Recognition of an Spx/MgsR family regulator by an antibody Fv

A tryptophan on a helical surface, with acidic residues nearby, marked the site on this target, an Spx/MgsR family transcriptional regulator from Eubacteriales. All structures and outcomes here were computed rather than measured, and real binding may differ.

Target: MNIQIFGGGKNFDVKKAERYFKERRIPVQRVDLFEKGLSKGELRAVCRALGSAEALVDTAAKAKETVIWFQHTAEEDREAFLLEHPEILRQPIVRNGAQATVGYQPEVWKNWA

Starting Fv: VH: QVQLQESGPGLVKPSETLSLTCTVSGFSSQIPMLHWVRQAPGKGLEWLGVIFTSGYTSYNTPFTSRLTISVDTSKNQFSLKLSSVTAADTAVYYCARLDFSRRMHWGQGTLVTVSS VL: EIVLTQSPDFQSVTPKEKVTITCRASQSVRSLLHWYQQKPDQSPKLLIKHASTLQSGIPSRFSGSGSGTDFTLTINSLEAEDAATYYCQQDLTWSLTFGQGTKLEIK

Predicted starting complex, target first:
Amino acid sequence: MNIQIFGGGKNFDVKKAERYFKERRIPVQRVDLFEKGLSKGELRAVCRALGSAEALVDTAAKAKETVIWFQHTAEEDREAFLLEHPEILRQPIVRNGAQATVGYQPEVWKNWA
Amino acid sequence: QVQLQESGPGLVKPSETLSLTCTVSGFSSQIPMLHWVRQAPGKGLEWLGVIFTSGYTSYNTPFTSRLTISVDTSKNQFSLKLSSVTAADTAVYYCARLDFSRRMHWGQGTLVTVSS
Amino acid sequence: EIVLTQSPDFQSVTPKEKVTITCRASQSVRSLLHWYQQKPDQSPKLLIKHASTLQSGIPSRFSGSGSGTDFTLTINSLEAEDAATYYCQQDLTWSLTFGQGTKLEIK
Repeated sequence: MNIQIFGGGKNFDVKKAERYFKERRIPVQRVDLFEKGLSKGELRAVCRALGSAEALVDTAAKAKETVIWFQHTAEEDREAFLLEHPEILRQPIVRNGAQATVGYQPEVWKNWA
Repeated sequence: QVQLQESGPGLVKPSETLSLTCTVSGFSSQIPMLHWVRQAPGKGLEWLGVIFTSGYTSYNTPFTSRLTISVDTSKNQFSLKLSSVTAADTAVYYCARLDFSRRMHWGQGTLVTVSS
Repeated sequence: EIVLTQSPDFQSVTPKEKVTITCRASQSVRSLLHWYQQKPDQSPKLLIKHASTLQSGIPSRFSGSGSGTDFTLTINSLEAEDAATYYCQQDLTWSLTFGQGTKLEIK
């Protein structure tokens, strides 16, 4: 397993995800979305695992204008848009190599090797 | 490669409606959004509003009661109407496209003078 | 609304000197802050995007730095043609805002 957790330090579901893996003694790389954030390669891998860039978007995000802007962004530009706008990403983003989830997903994680 | 050209009357009487058109030409990609920005003589740049090709608009707060921005996608034309103008609306009006690379592509600008 | 405040408003400068212009944002715009040059009767011209990325065709004496709320445009060794008004601009949101401008004149 090679677990990365992306999210903000104050997000409750990010903390719950950290606890899930800690209780199972699985090491985790924790990445703050609003500091280092996702690399281009990391974001692409997550989008491929989830099937779209839209799957990463929190449509209830505080930055409502930015969500609408994403929705008007051409498909080929959406990954680059999300690199510049982490404020509309769902949290946590949890990655295990080529696998990924958004949100608190213990039922998915329990089946990861 | 994309070119923007503002057009419309250079003189508008007080209390009437200022009406401008921005014609977009060049590269065939659809313009996702188009901004209007103005600059009064000797003053700074003032954002007026934005329109997407879908017709979705957002206006700067002081202008919400007077400003209408519209698009005719069949002609690649964007329009601005500002009602109830005063001398304070005298400015150079720009249309500008923000591309994916975060570059603003500005039109040439057109001076509109509000005077009796 | 994200307010951008530039400093100074005006500066009279000697050629060959270093010029520093600052832009402060009322909230973090991360690196989504851009610098424009405008000469009389011309459209604004993009100099630097994303705080520090110099645009093609812009002289290397121009540079930008900063992130978050504090940004700086620097002109190392001012040339006469650099006399213009400079604006910072943010596009963290589509509700664009511009700094009030900094006018540079040659002594």

Numbering is sequential along each chain and follows no antibody scheme. Binder residues are labelled heavy or light; all others are the target's. Initially, that tryptophan, Trp69, lay against heavy Met33, heavy Phe52, heavy Leu98, heavy Arg102 and light Trp94, while Glu65, Glu84 and Glu87 made polar contacts.

Each step was compared with the reference, the best design up to that point.

1. Heavy Phe100Leu, heavy Arg102Asn and light Leu92Trp were predicted to be strongly affinity-reducing and were discarded. Heavy Phe100 had rested on Asp77, heavy Arg102 had formed a salt bridge with Glu84 and a hydrogen bond with His85, and light Leu92 had only grazed the target. The variant could not be placed reliably, leaving the cause unresolved.

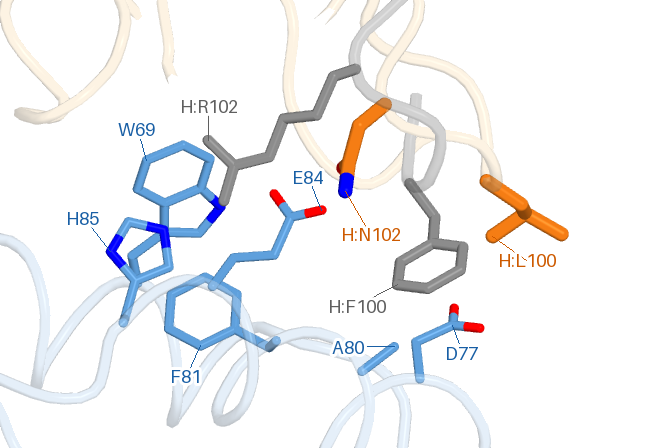
Heavy Arg102Asn and Phe100Leu are overlaid on the earlier pose near Asp77, Glu84 and His85, with old side chains gray, new ones orange and target residues blue. Only one of the repeated predictions is pictured each time, with dashes for its possible hydrogen bonds; the discussion ignores those that don't recur across predictions.

2. With light Trp94Lys, the modelled complex was far looser, and the reference stood. The indole had covered Glu65, Ile68 and Trp69 and hydrogen-bonded to Glu65. Lysine gave no dependable pose, suggesting that a complementary charge could not replace that packing.

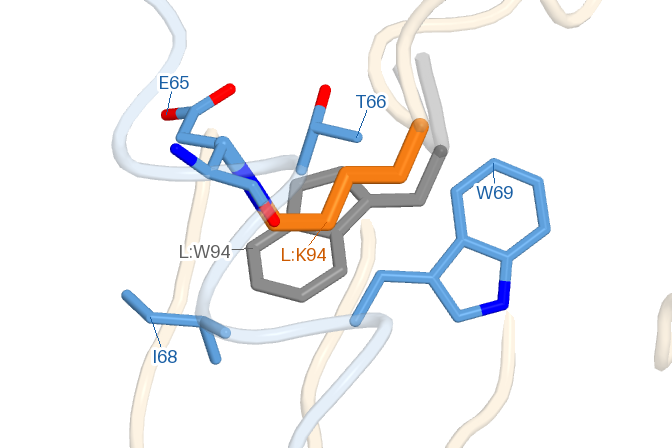
Light Trp94Lys is shown beside Glu65, Ile68 and Trp69.

3. Light Trp94His was an improvement in predicted binding and became the reference. The smaller ring gave up Ile68 but stayed against Glu65 and Trp69, hydrogen-bonding to the Glu65 backbone. Light Thr93 gained packing and a hydrogen bond with Glu65, while light Arg30 left Pro86. The compact side chain may have let CDR-L3 settle better around the glutamate.

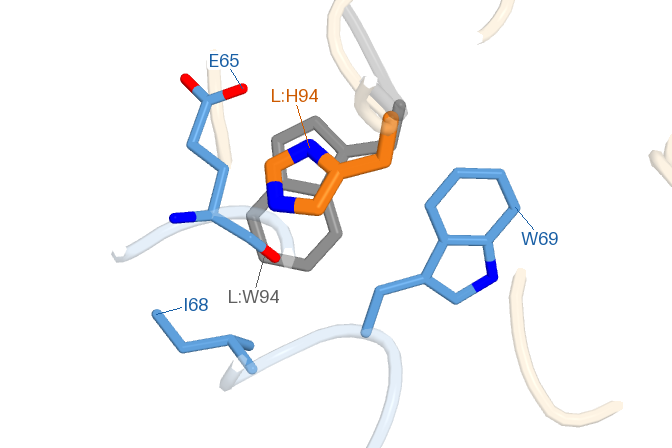
Light Trp94His is shown with Glu65, Ile68 and Trp69.

4. Had light Leu32Val been adopted, the target would have been held far more weakly, according to the prediction. The leucine had only brushed Glu84 and His85, and the variant had no trustworthy pose. These contacts did not explain so large a loss.

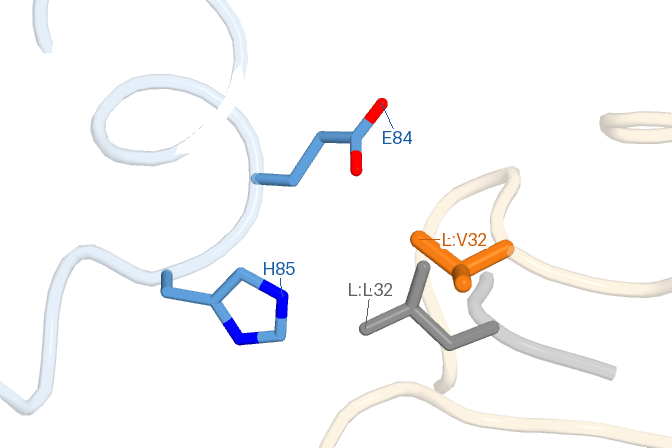
Light Leu32Val appears beside Glu84 and His85.

5. For heavy Phe100Arg, light Asp91Asn and light Ser95Arg, the computed result was a loss of binding, and none was kept. Heavy Arg100 formed salt bridges with Glu76 and Asp77, as did light Arg95 with Glu65. However, packing on Ala80 disappeared, light Asn91 scarcely reached Trp69, and light Thr93 released Glu65. Ion pairs must repay the cost of shedding water, and these apparently did not offset the lost contacts.

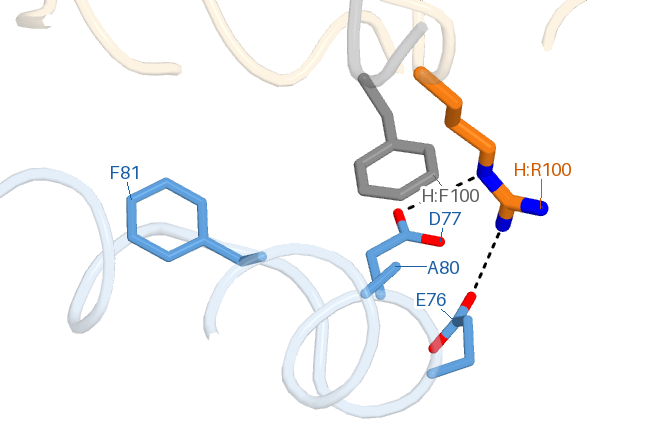
Heavy Phe100Arg appears with Glu76, Asp77, Ala80 and Phe81.

6. The variant bearing heavy Phe100Thr, light Asp91Ile and light Leu92Val lost predicted affinity and was set aside. Heavy Thr100 kept Asp77 but not Ala80, light Ile91 drew back from Trp69, and light Val92 remained peripheral. Light His50 also lost packing on Glu84, and light Thr93 its hydrogen bond to Glu65. Several small losses may have added up.

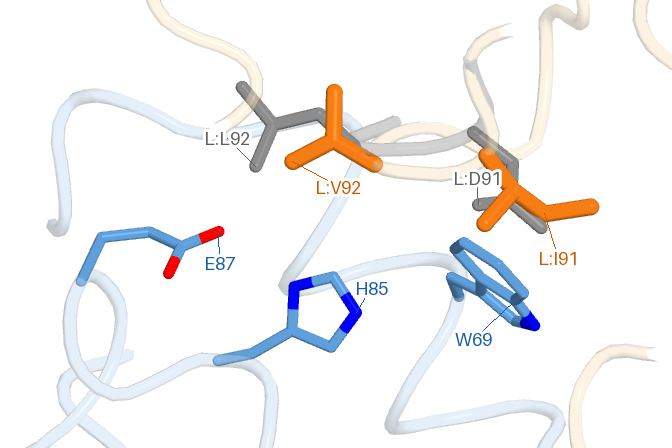
Light Leu92Val and Asp91Ile are drawn with Trp69, His85 and Glu87.

7. Light Leu32Asn, Thr93Ser and His94Leu were together predicted to enhance affinity and were carried forward. Light Asn32 hydrogen-bonded to Glu84, which a leucine side chain cannot do. Light Leu94 preserved the packing on Glu65 and Trp69. Light positions 93 and 94 surrendered their hydrogen bonds to Glu65, but heavy Tyr56 and heavy Ser58 supplied new ones, and heavy Phe52 reached Ile68. No single mutation could be credited.

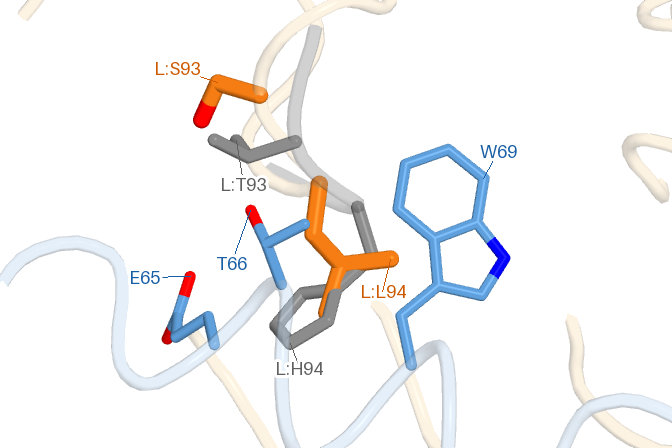
Light His94Leu and Thr93Ser are shown near Glu65, Thr66 and Trp69.

8. The complex bearing heavy Ser58Pro, heavy Arg102Tyr and light Ser95Gly was expected to be much looser, so the reference remained. Heavy Ser58 had hydrogen-bonded to Glu65 and heavy Arg102 to His85, whereas light Ser95 hardly met the target. No reliable pose emerged. Proline removed a hydroxyl donor, and either it or glycine could have disturbed a loop.

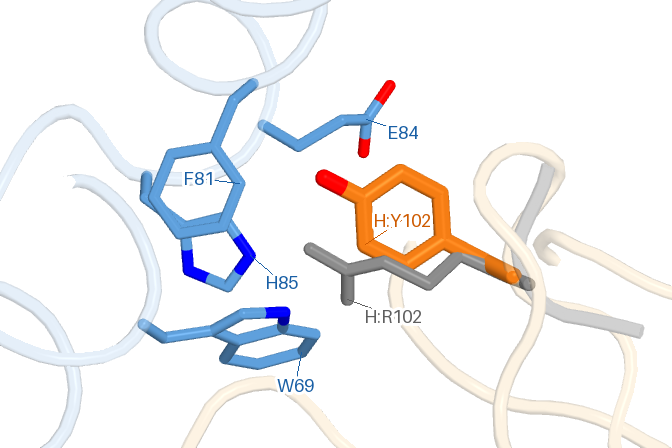
Heavy Arg102Tyr is drawn among Trp69, Phe81, Glu84 and His85.

9. In terms of predicted binding, heavy Tyr56Phe, heavy Ser58Asp and light Leu94Tyr brought no clear gain or loss and were not retained. Both heavy mutations removed hydrogen bonds to Glu65, the aspartate put a like charge beside it, and light Asn32 released Glu84. In apparent compensation, heavy Phe56 reached His72, light Tyr94 reached Ile68, and new hydrogen bonds joined light Ser93 to Glu65 and the light Leu92 backbone to Thr66.

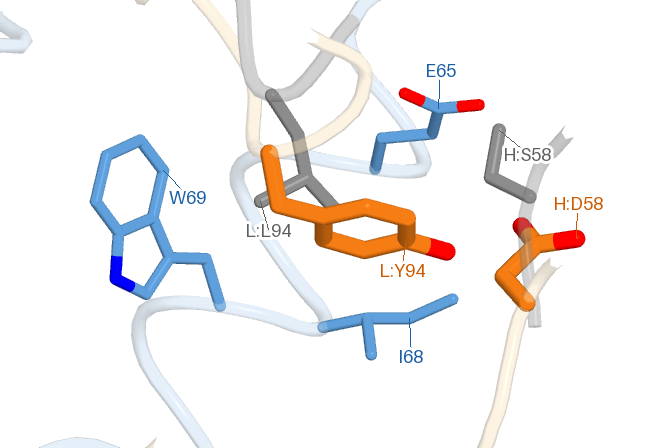
Light Leu94Tyr and heavy Ser58Asp appear with Glu65, Ile68 and Trp69.

10. With heavy Phe100Leu, heavy Arg102Thr and light Ser93Thr, the target was predicted to be held more tightly, and this design became the reference. Heavy Leu100 kept Asp77 and added hydrophobic contact with Phe81. Heavy Thr102 abandoned the arginine's contacts with Trp69, Glu84 and His85, but neighbouring heavy Arg103 formed a salt bridge with Glu84. Light position 93 stayed marginal. Heavy Phe100Leu had also figured in the large loss of step 1, so the accompanying residues evidently mattered.

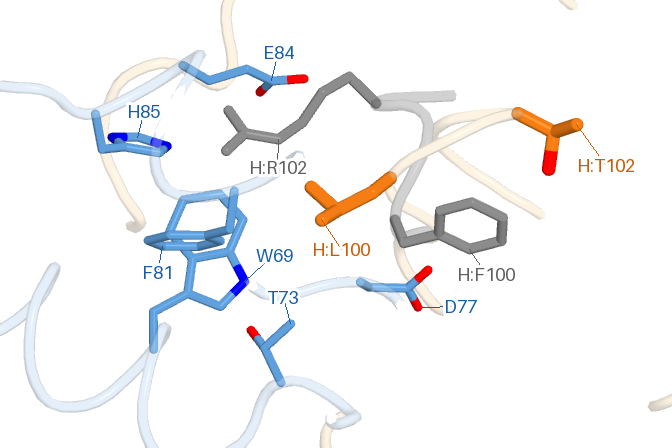
Heavy Phe100Leu and Arg102Thr are shown with Trp69, Asp77, Phe81, Glu84 and His85.

11. For heavy Phe52Trp, heavy Ser54Gln and light Leu94Met, the result was a large loss of computed binding, and the set was dropped. Heavy Trp52 still lay against Ile68, Trp69 and His72, and light Met94 against Glu65 and Trp69. Heavy Gln54 kept the hydrogen bond to His72, losing only its packing there. Such similar contacts left the size of the loss unexplained.

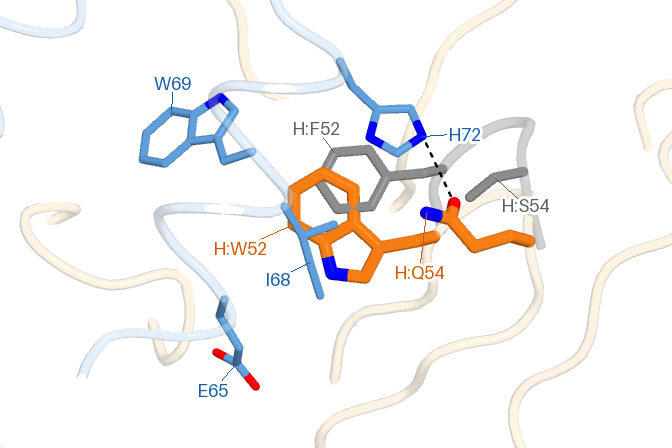
Heavy Phe52Trp and Ser54Gln appear beside Ile68, Trp69 and His72.

12. The variant with heavy Met33Gln, light Asp91Gly and light Leu94Tyr had lower predicted affinity and was not kept. Glycine removed a negative charge near Glu84, and light Tyr94 added a backbone hydrogen bond to Glu65. However, heavy Gln33 lost the methionine's contact with Trp69, heavy Phe52 left Ile68, and heavy Tyr56 lost its hydrogen bond to Glu65. Reduced nonpolar cover was a plausible contributor.

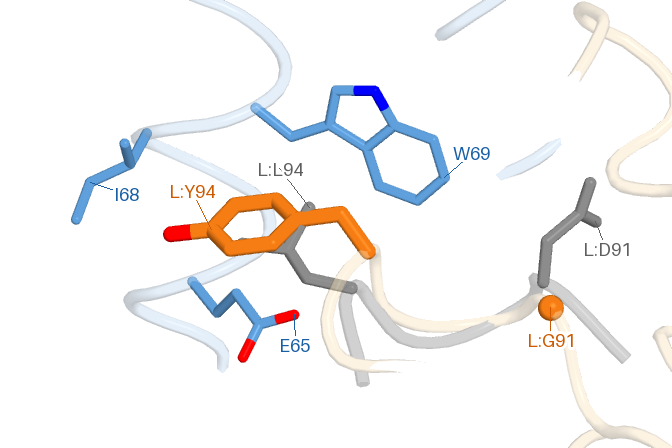
Light Leu94Tyr and Asp91Gly are drawn near Glu65, Ile68 and Trp69.

13. Heavy Arg103Ile, light Asp91Leu and light Leu94Trp were computed to reduce affinity sharply and were discarded. Both new light side chains met Trp69, but heavy Ile103 found no lasting partner, the salt bridge to Glu84 vanished, and the binder sat differently on the target. That ion pair may have helped orient the Fv, though it was not tested alone.

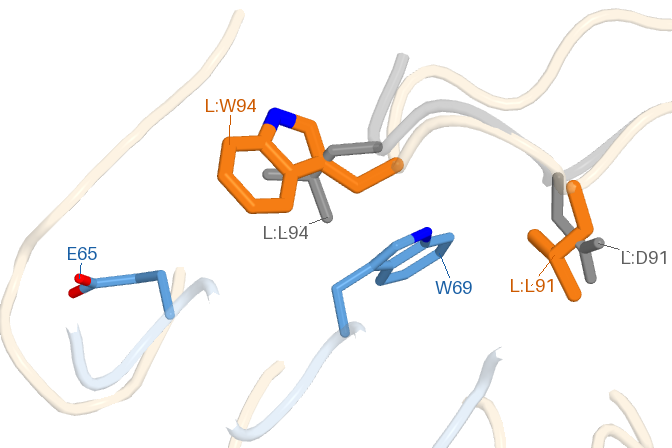
Light Leu94Trp and Asp91Leu are shown near Glu65 and Trp69, with the old binder superimposed on the variant's pose.

14. With heavy Ser29Val, heavy Tyr56Phe and light Leu94Tyr, the modelled complex was about as tight as before, and the reference stood. Heavy position 29 made no consistent contact in either form. Glu65 lost its hydrogen bonds from heavy positions 56 and 58 but gained others from light Ser95, while light Tyr94 met Ile68 as heavy Phe52 left it. As in step 9, the glutamate seemed to accept partners from either chain.

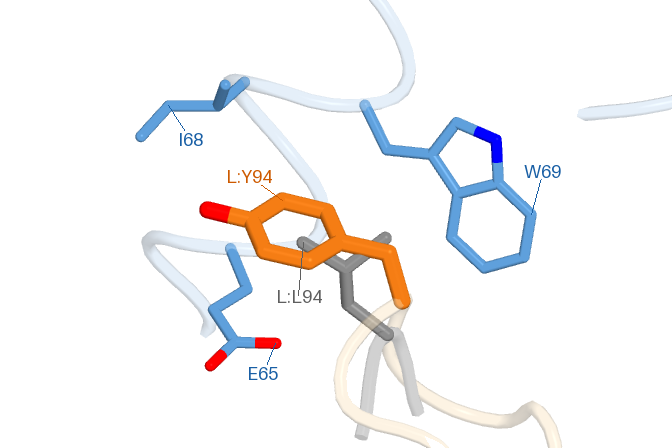
Light Leu94Tyr appears beside Glu65, Ile68 and Trp69.

15. Had heavy Pro32Ser, Ser54Trp and Arg103Lys been adopted, the predicted hold on the target would have been far weaker. Heavy Ser32 retained little of the proline's contact with His72, and heavy Trp54 traded a hydrogen bond to His72 for packing on Ile68. Heavy Lys103, despite its charge, did not keep the salt bridge to Glu84, and light Asn32 shifted to that residue's backbone. Weaker engagement of both His72 and Glu84 probably contributed.

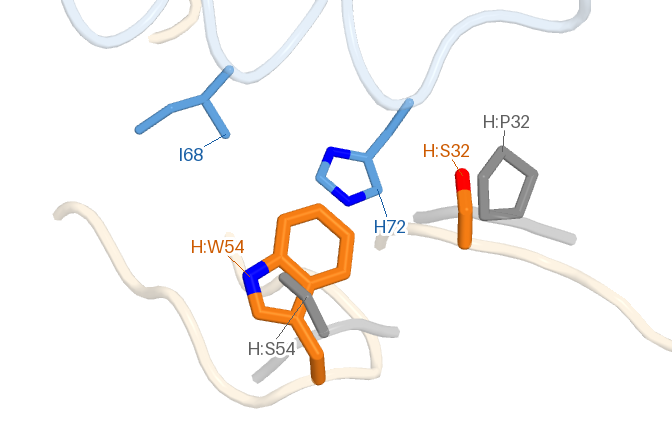
Heavy Ser54Trp and Pro32Ser are drawn with Ile68 and His72.

The best design overall was that of step 10, predicted with a confident interface to bind far better than the start. It carried heavy Phe100Leu, heavy Arg102Thr, light Leu32Asn and light Trp94Leu.

Final Fv: VH: QVQLQESGPGLVKPSETLSLTCTVSGFSSQIPMLHWVRQAPGKGLEWLGVIFTSGYTSYNTPFTSRLTISVDTSKNQFSLKLSSVTAADTAVYYCARLDLSTRMHWGQGTLVTVSS VL: EIVLTQSPDFQSVTPKEKVTITCRASQSVRSNLHWYQQKPDQSPKLLIKHASTLQSGIPSRFSGSGSGTDFTLTINSLEAEDAATYYCQQDLTLSLTFGQGTKLEIK

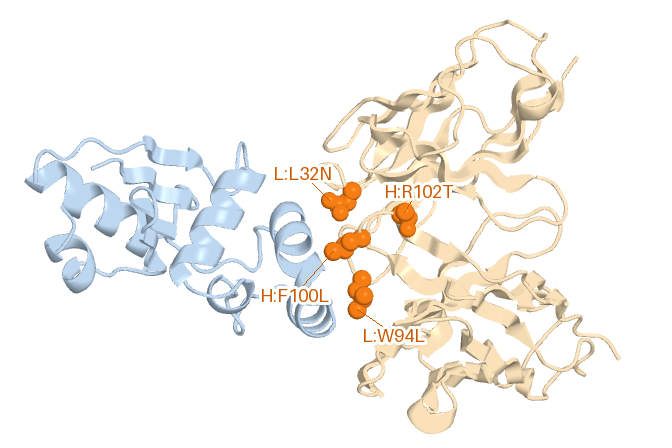
The final complex is shown with the target pale blue, the binder pale orange and side chains that differ from the start as orange spheres.

The predictions favored nonpolar cover for Trp69 from heavy Met33, heavy Phe52, heavy Leu98 and light Leu94, with heavy Leu100 extending to Phe81. Light position 94 also accommodated histidine or, in some combinations, tyrosine. Beside His72, the preferred design kept compact residues, heavy Pro32 and heavy Ser54. Around the acidic rim it placed hydroxyl donors at heavy 56 and 58 for Glu65, heavy Arg103 with light Asn32 and light His50 for Glu84, and light Arg30 for Glu87.

The clearest residues to avoid were lysine at light 94 and valine at light 32, each tested alone. In combination with other mutations, the predictions also disfavored larger side chains at heavy 52 and 54, glutamine at heavy 33, replacement of heavy Arg103, and salt bridges gained at the expense of packing.